The starting design is a 90-residue minibinder that lays two helices across a sheet of its target, a nuclear transport factor 2 family protein from Aurantimonas sp. CSK15Z-1.

Target: MSDIEFAVRRFVEAFNASDWSGLAGLLAEDVAYDPAGGERLIGRQAVHEHLALQARKGRRTLEDLAVFRTEDAPRAALECTLRLDAAPDGARTRRAAALFFDIDDGWISRITAYERPAG

Starting design: MRRRRRRREMSREEARRAIELFKAAMRLYKRMFENGDDERVEEKFEDLYSILRDPMPDDIRGELEELREEFEREIEELRRRRRRRRRRRH

Backbone model:
């Protein structure tokens, strides 16, 4: 397992544990995060706040992971199923998602998220 | 106020990055197919293609489609080899 693939798996572990402080500790200070909807966020704190805000809408879990990387650049990607367990009815949705990561000296410096439209 | 169905389009730089990562996915999914995980491979590959197609700039989307077609040909060839090996198993 490469250092780059390992970074992605640590990100997923923190995300699925709702450990936003631990997740932020994986990010470069000036990380760029492009959510599937909305504008780019810059910085650990902005990403932390965004993820915590999204968590108030329901628990999000990344499942059915496929992790892959480029050979010639410090880039990796995760394809997964994003499960949302929404409060209050416990309504559960799943949609296919992909997250693309750039890693710089062991820190995640860029994340770009894509999802299949809910439709 | 009505909004377009897509929320964000890829820049050309993002699309080039996505193409390179899609190629990496093709290699991974081919190995998974060789390991006997046929249905999962087909589902995951189609999901990834669908995820990337919509935000991709129109002039680059053709390249993504060509890669998709290449992958489908490779998987069919692996299926043909698997059928021949089963008949010759000793």
């Amino acid at each position: 397992m490469s250092d780059i693939e390992f970074a992605v798996r640590r990100f997923v572990e923190a995300f699925n544990a709702s450990d936003w402080s631990g997740l932020a500790g994986l990010l470069a200070e000036d990380v760029a995060y492009d959510p599937a909807g909305g504008e780019r966020l810059i910085g650990r704190q902005a990403v932390h706040e965004h993820l915590a805000l999204q968590a108030r809408k329901g628990r999000r879990t990344l499942e059915d992971l496929a992790v892959f990387r480029t050979e010639d650049a410090p880039r990796a990607a995760l394809e997964c199923t994003l499960r949302l367990d929404a409060a209050p009815d416990g309504a559960r949705t799943r949609r296919a998602a992909a997250l693309f990561f750039d890693i710089d000296d062991g820190w995640i410096s860029r994340i770009t998220a894509y999802e299949r439209p809910a439709g | 106020m009505r909004r377009r169905r897509r929320r964000r389009e890829m820049s050309r730089e993002e699309a080039r990055r996505a193409i390179e990562l899609f190629k990496a996915a093709m290699r991974l999914y081919k190995r998974m197919f060789e390991n006997g995980d046929d249905e999962r491979v087909e589902e995951k590959f189609e999901d990834l293609y669908s995820i990337l197609r919509d935000p991709m700039p129109d002039d680059i989307r053709g390249e993504l489609e060509e890669l998709r077609e290449e992958f489908e040909r490779e998987i069919e060839e692996l299926r043909r080899r698997r059928r021949r090996r089963r008949r010759r198993r000793h």

The binder's first helix runs over target F68 and F100, while its second covers target A96 to A98 and Y114 to R116. Salt bridges flank this largely nonpolar center. All structures and effects described here come from computation, with none measured in an experiment. Each mutant is made from the best design so far and compared with it.

## Mutant 1: L48F

Binder L48, in the second helix, only grazes target F68, E79 and A98. What does L48F do?

Prediction: Computed binding goes down sharply. The ring packs against all three and target F100, but binder A24 loses its contact with target F68. The extra bulk may shift the neighboring helix.

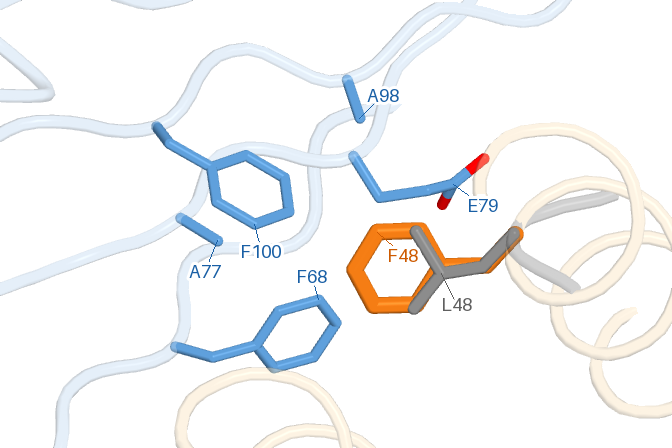
L48F beside target F68, E79, A98 and F100, with the old side chain gray, the new one orange and target residues blue. These views use one predicted model apiece and draw its polar contacts as dashes; the text goes by what most predictions agree on, which may be fewer bonds.

## Mutant 2: L21S/I51Y

In the first helix, binder L21 rests on target T70, A76, A77 and F100. In the second, I51 covers target A96 to A98 and Y114 to R116. How does L21S/I51Y fare?

Prediction: The pair is strongly disfavored by the calculation, which finds no reliable binding arrangement. Serine probably removes nonpolar packing and tyrosine may crowd its site, but their effects cannot be separated.

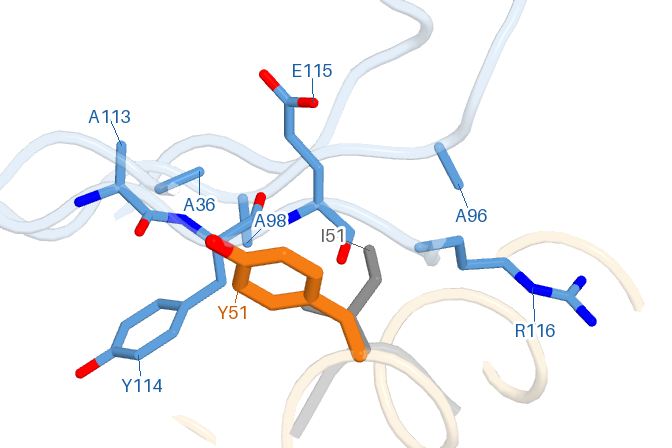
I51Y, laid onto the earlier design's pose, near target A96, A98, Y114 and R116.

## Mutant 3: R8L/R27P

Binder R8, in the loop before the first helix, brushes target D34 to A36 and T112 to Y114. R27, within that helix, forms a salt bridge with target E71. What follows from R8L/R27P?

Prediction: This mutant is far inferior by the score. Neither new residue keeps a steady hold on the target. The salt bridge is gone and proline may distort the helix, though R8L could also contribute.

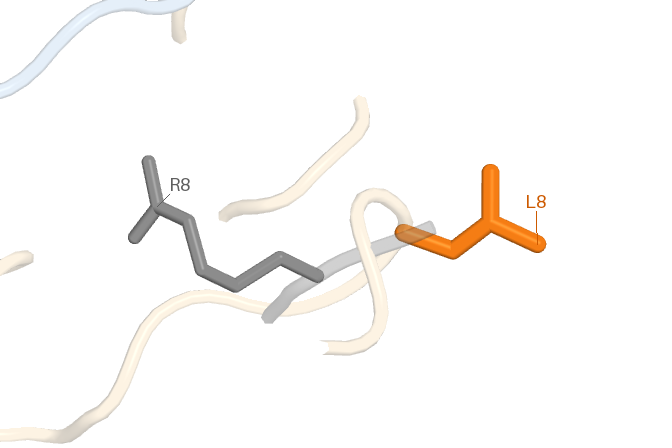
R8L, with the old binder laid onto the new pose and no target residue close enough to draw.

## Mutant 4: L48F/S50E

Binder L48 lies lightly against target F68, E79 and A98, and S50, on the same helix, just reaches target R116. What is the effect of L48F/S50E?

Prediction: The combination is computed to be unfavorable. F48 packs as before, and E50 lies against target R116. The drop is smaller than with L48F alone, so glutamate may compensate in part, although no salt bridge appears.

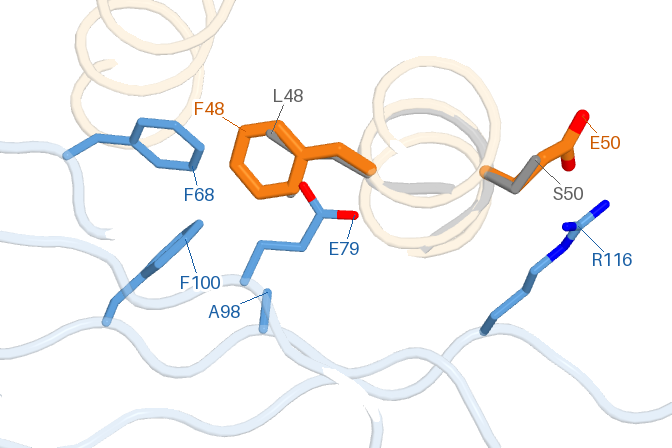
L48F/S50E with target F68, E79, A98, F100 and R116.

## Mutant 5: E14R/A24S

On the binder's first helix, E14 sits near the like-charged target D34, and A24 touches target F68. Does E14R/A24S help or hurt?

Prediction: Computed binding falls steeply. R14 packs on target T112 and Y114 and hydrogen-bonds to the backbone of A113, while S24 still meets F68. However, binder A18 leaves target F100 and binder L21 leaves target T70. The helix seems to settle differently, and either substitution could be responsible.

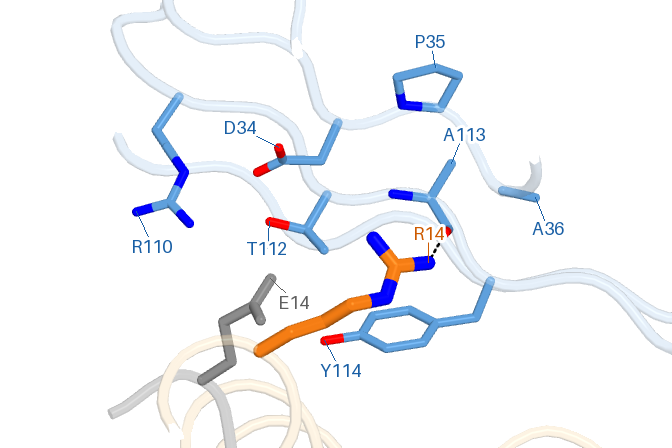
E14R among target D34, R110, T112, A113 and Y114.

## Mutant 6: M10F/E20Y

Binder M10, in the opening loop, leans on target Y114, while E20 in the first helix hardly meets target T70. What happens with M10F/E20Y?

Prediction: The calculation disfavors this mutant heavily and cannot place it on the target with confidence. That leaves no dependable contacts to explain the result or single out either ring.

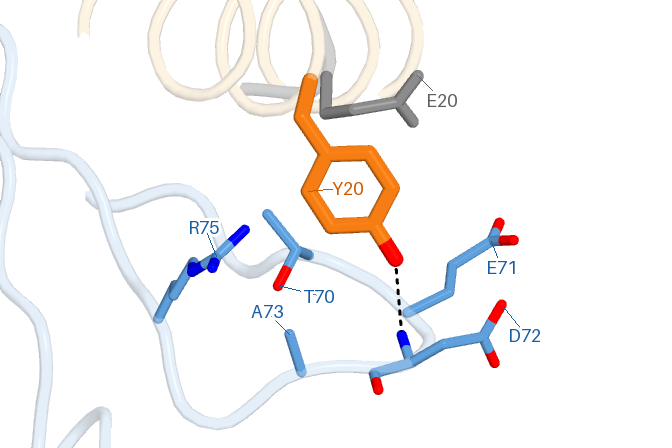
E20Y near target T70, E71, D72 and R75.

## Mutant 7: A25W

Binder A25, in the first helix, sits against target F68. How does A25W change things?

Prediction: Tryptophan is computed to be highly unfavorable, and no convincing complex emerges. A likely reason is that the helix approaches F68 closely here, leaving room for a methyl group but not a double ring.

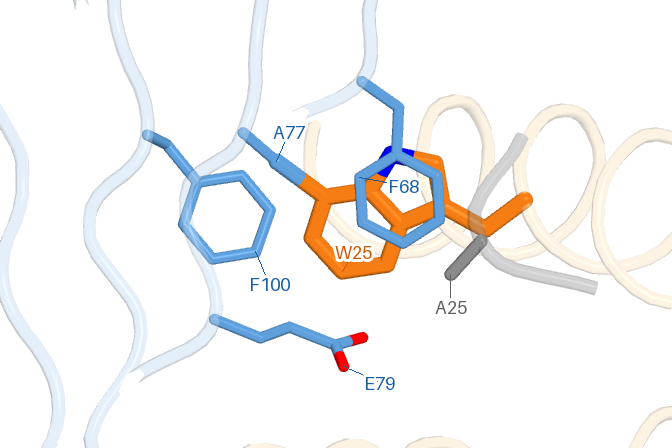
A25W beside target F68, A77, E79 and F100.

## Mutant 8: R17N/Y29N

Binder R17, in the first helix, forms a salt bridge with target D102 and hydrogen bonds with T112 and the F100 backbone. It also packs on target F100 and the like-charged R75 and R110. Further along, binder Y29 touches target A66 and hydrogen-bonds to E79. What does R17N/Y29N do?

Prediction: By the score it is much inferior, and its position on the target is uncertain. The short asparagines may fail to reach the old partners, but the loss cannot be assigned to either.

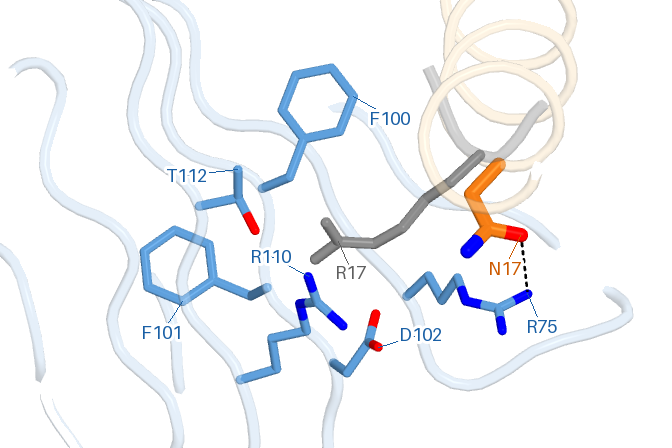
R17N with target R75, F100, D102, R110 and T112.

## Mutant 9: R40Y

Binder R40, in the second helix, makes a salt bridge with target D64. How does R40Y compare?

Prediction: Computed binding goes down by a wide margin. Tyrosine merely skims target D64, L65 and A66, which suggests that this acidic edge needs a positive partner.

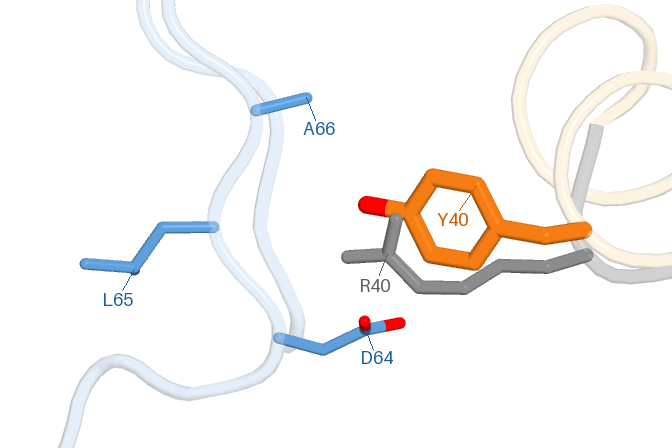
R40Y near target D64, L65 and A66.

## Mutant 10: A24L

Binder A24 lays its methyl group against target F68. What comes of A24L?

Prediction: Leucine is strongly disfavored by the calculation. It packs on target R69 and T70 instead of F68, and binder R17 loses contacts with target R75, F100 and R110. The larger side chain may nudge the first helix out of place.

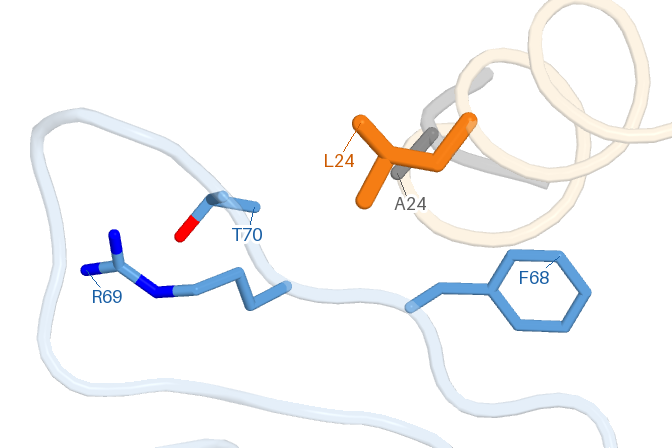
A24L beside target F68, R69 and T70.

## Mutant 11: E13T/E20K

In the binder's first helix, E13 forms a salt bridge with target R110, and E20 grazes target T70. What is expected of E13T/E20K?

Prediction: The pair is computed to be very unfavorable. K20 gains a salt bridge with target D72, but T13 has no lasting contact, and binder R17 loses its hydrogen bonds to target F100 and T112. The new bridge apparently fails to repay the losses, though neither substitution is tested alone.

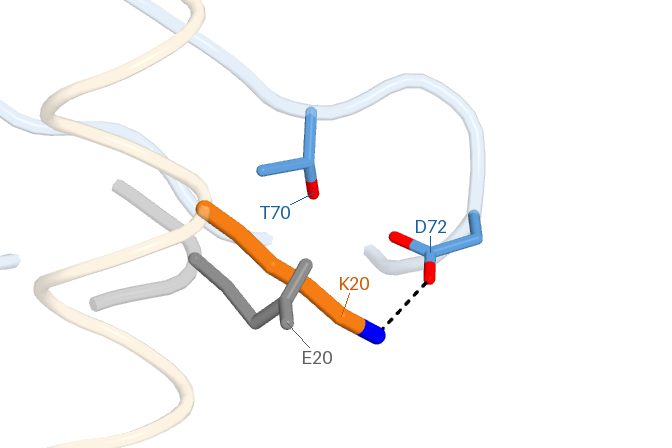
E20K with target T70 and D72.

## Mutant 12: A18G

Binder A18, in the first helix, packs against target F100. Does A18G make a difference?

Prediction: Computed binding drops a long way. Glycine scarcely reaches F100, and binder A24 loses touch with target F68. Removing the methyl group probably costs both nonpolar packing and helix stability.

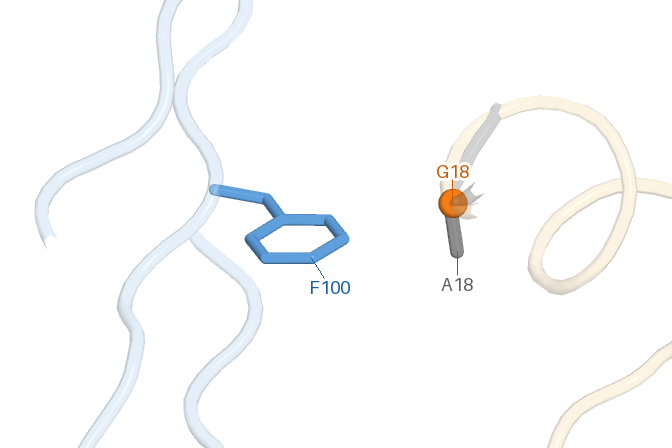
A18G next to target F100.

## Mutant 13: A24E

Binder A24 offers target F68 a small nonpolar contact. How does A24E fare?

Prediction: It is inferior by the score, though less so than A24L. Glutamate only brushes target F68 and R69, and binder R17 comes away from target R110. As with leucine, a longer side chain seems unable to reproduce alanine's close fit.

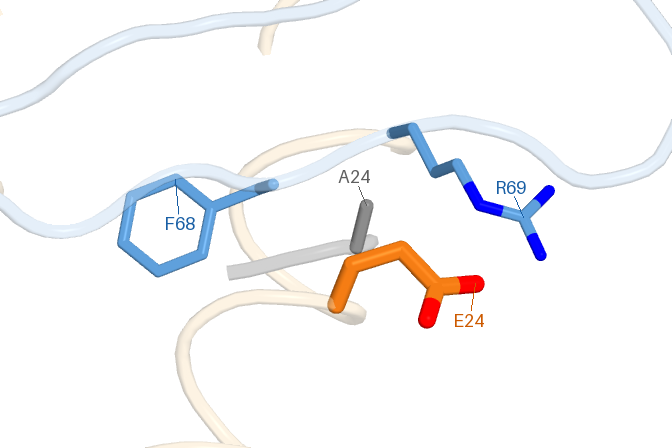
A24E beside target F68 and R69.

## Mutant 14: R8K/I51V

Binder R8 lightly touches the target around D34 and Y114, while I51 spans target A96 to A98 and Y114 to R116. What does R8K/I51V bring?

Prediction: The calculation disfavors it. K8 has no steady partner, and V51 keeps the isoleucine's contacts except target A98. Valine may be too short to fill the site, but the lysine could matter too.

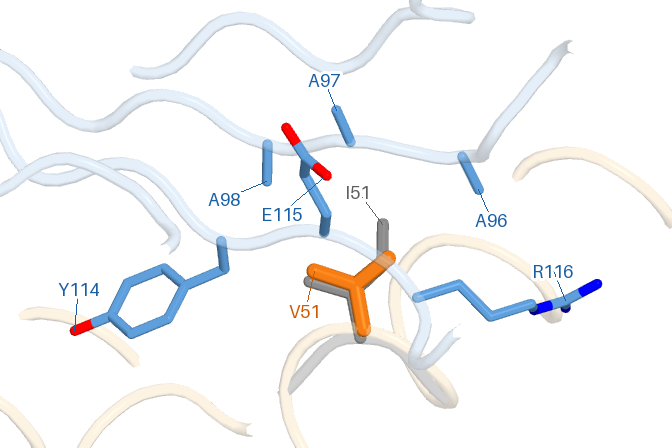
I51V among target A96, A97, A98, Y114, E115 and R116.

## Mutant 15: R8F

Binder R8 makes glancing contacts with target D34 to A36 and T112 to Y114. What about R8F alone?

Prediction: Computed binding goes down. The ring is left just grazing target Y114. Since leucine and lysine also find no steady contact here, arginine's long reach and broad charged tip may suit this edge.

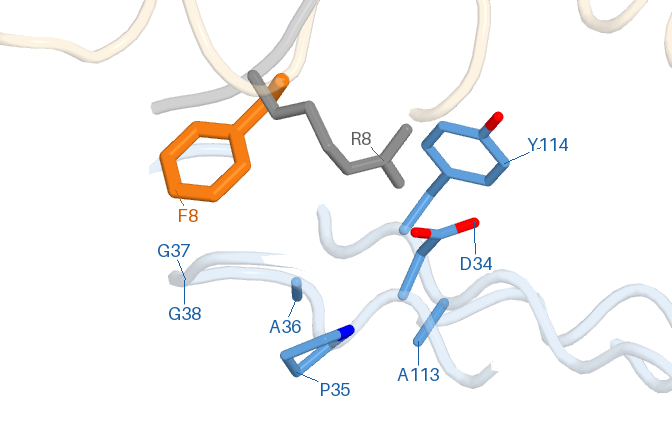
R8F near target D34, P35, A36, A113 and Y114.

## Mutant 16: R7Q

Binder R7, in the opening loop, barely reaches target A36. What results from R7Q?

Prediction: Glutamine is computed to be favorable, and R7Q is carried forward in the best design so far. Q7 hydrogen-bonds to the backbone of target E115, and binder D54 now packs on target P117, although binder R17 loses contacts with target F100 and R110. The neutral amide probably helps anchor the loop at the strand's edge.

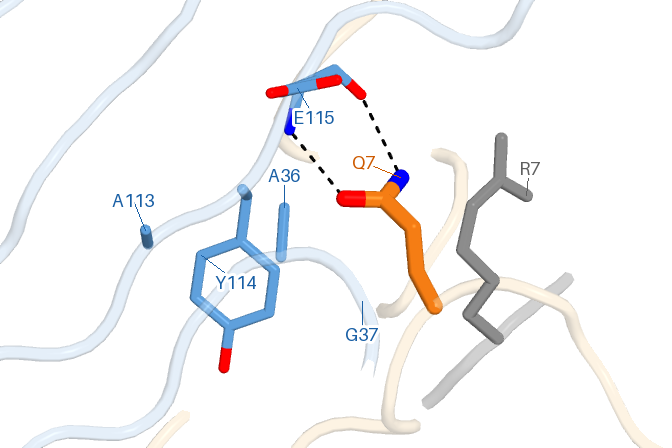
R7Q with target A36, A113, Y114 and E115.

## Mutant 17: E14Q

In the design carrying R7Q, binder E14 lies near target D34 and forms a salt bridge with target R110. How does adding E14Q turn out?

Prediction: The mutant is far inferior by the score. Q14 only skims target D34, T112 and Y114, and binder R8 trades its packing on target D34 for a hydrogen bond to the backbone of target G38. The attraction to R110 seems to outweigh any repulsion from D34.

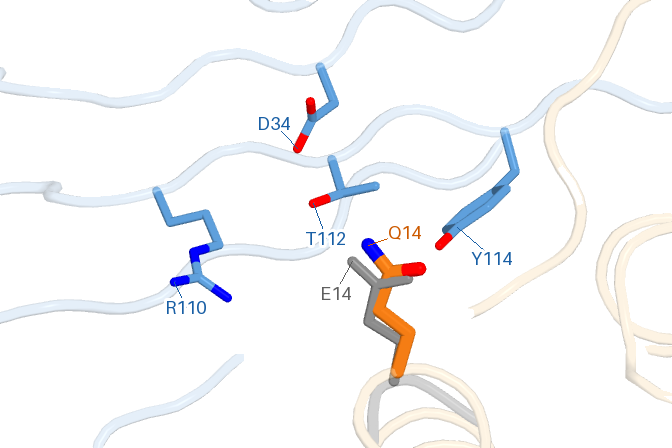
E14Q among target D34, R110, T112 and Y114.

## Mutant 18: R17E/L28Q

Binder R17 now packs on target R75 and forms a salt bridge with D102, with the positive R75 and R110 both close. On the same helix, binder L28 rests on target F68. What does R17E/L28Q do on top of R7Q?

Prediction: Computed binding goes up, and both substitutions are kept. E17 forms a salt bridge with target R75, and Q28 still packs on target F68. Reversing the charge plausibly suits the two target arginines despite the nearby D102, but L28Q may share the credit.

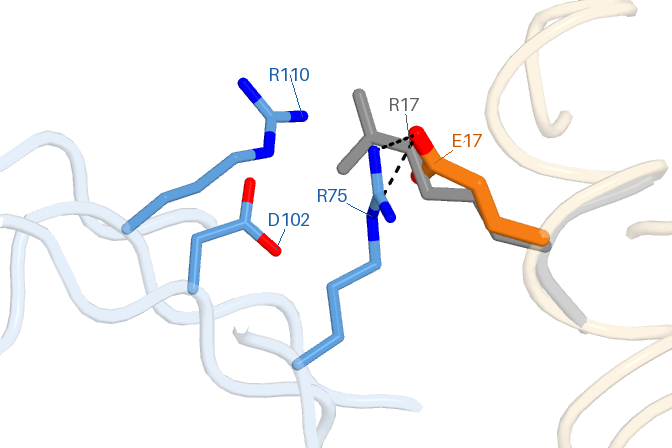
R17E with target R75, D102 and R110.

## What the target wants

The best design overall is R7Q/R17E/L28Q. It is far superior to the start by the score, and its interface is predicted with confidence.

Final design: MRRRRRQREMSREEAREAIELFKAAMRQYKRMFENGDDERVEEKFEDLYSILRDPMPDDIRGELEELREEFEREIEELRRRRRRRRRRRH

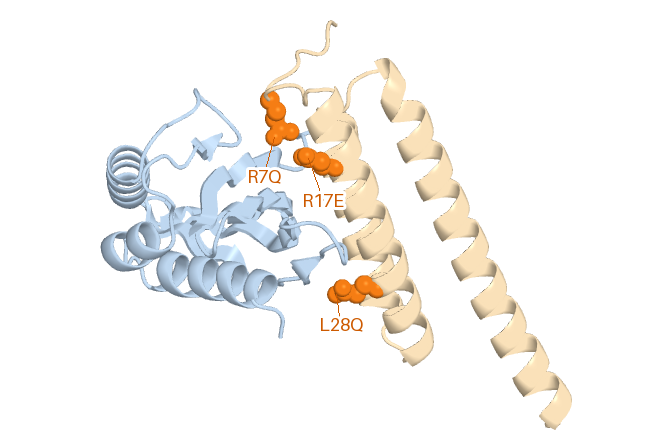
The final complex, with the target pale blue, the binder pale orange and side chains that differ from the start as orange spheres.

The predictions favor a close-fitting nonpolar center. Binder A18, L21 and L52 cover target F100, binder A25 and L48 meet target F68, and binder I51 fills the space between target A98 and Y114. Alanine is preferred at binder positions 18, 24 and 25, and leucine over phenylalanine at 48. Support for L21 and I51 is less direct, since they change only in double mutants.

Around that center, the predictions favor matched polar partners: a positive residue at binder position 40 for target D64, an acid at 14 for target R110, and glutamine at 7 for the backbone of target E115. Arginine is preferred at binder position 8, where it finally pairs with target D34 and hydrogen-bonds to Y114. Glutamate at 17, facing target R75, is favored together with glutamine at 28.

The calculations argue against extra bulk near target F68, glycine against F100, and removing the charges that pair with D64 and R110. A new contact alone is a poor guide, as several mutants gain one while computed binding falls.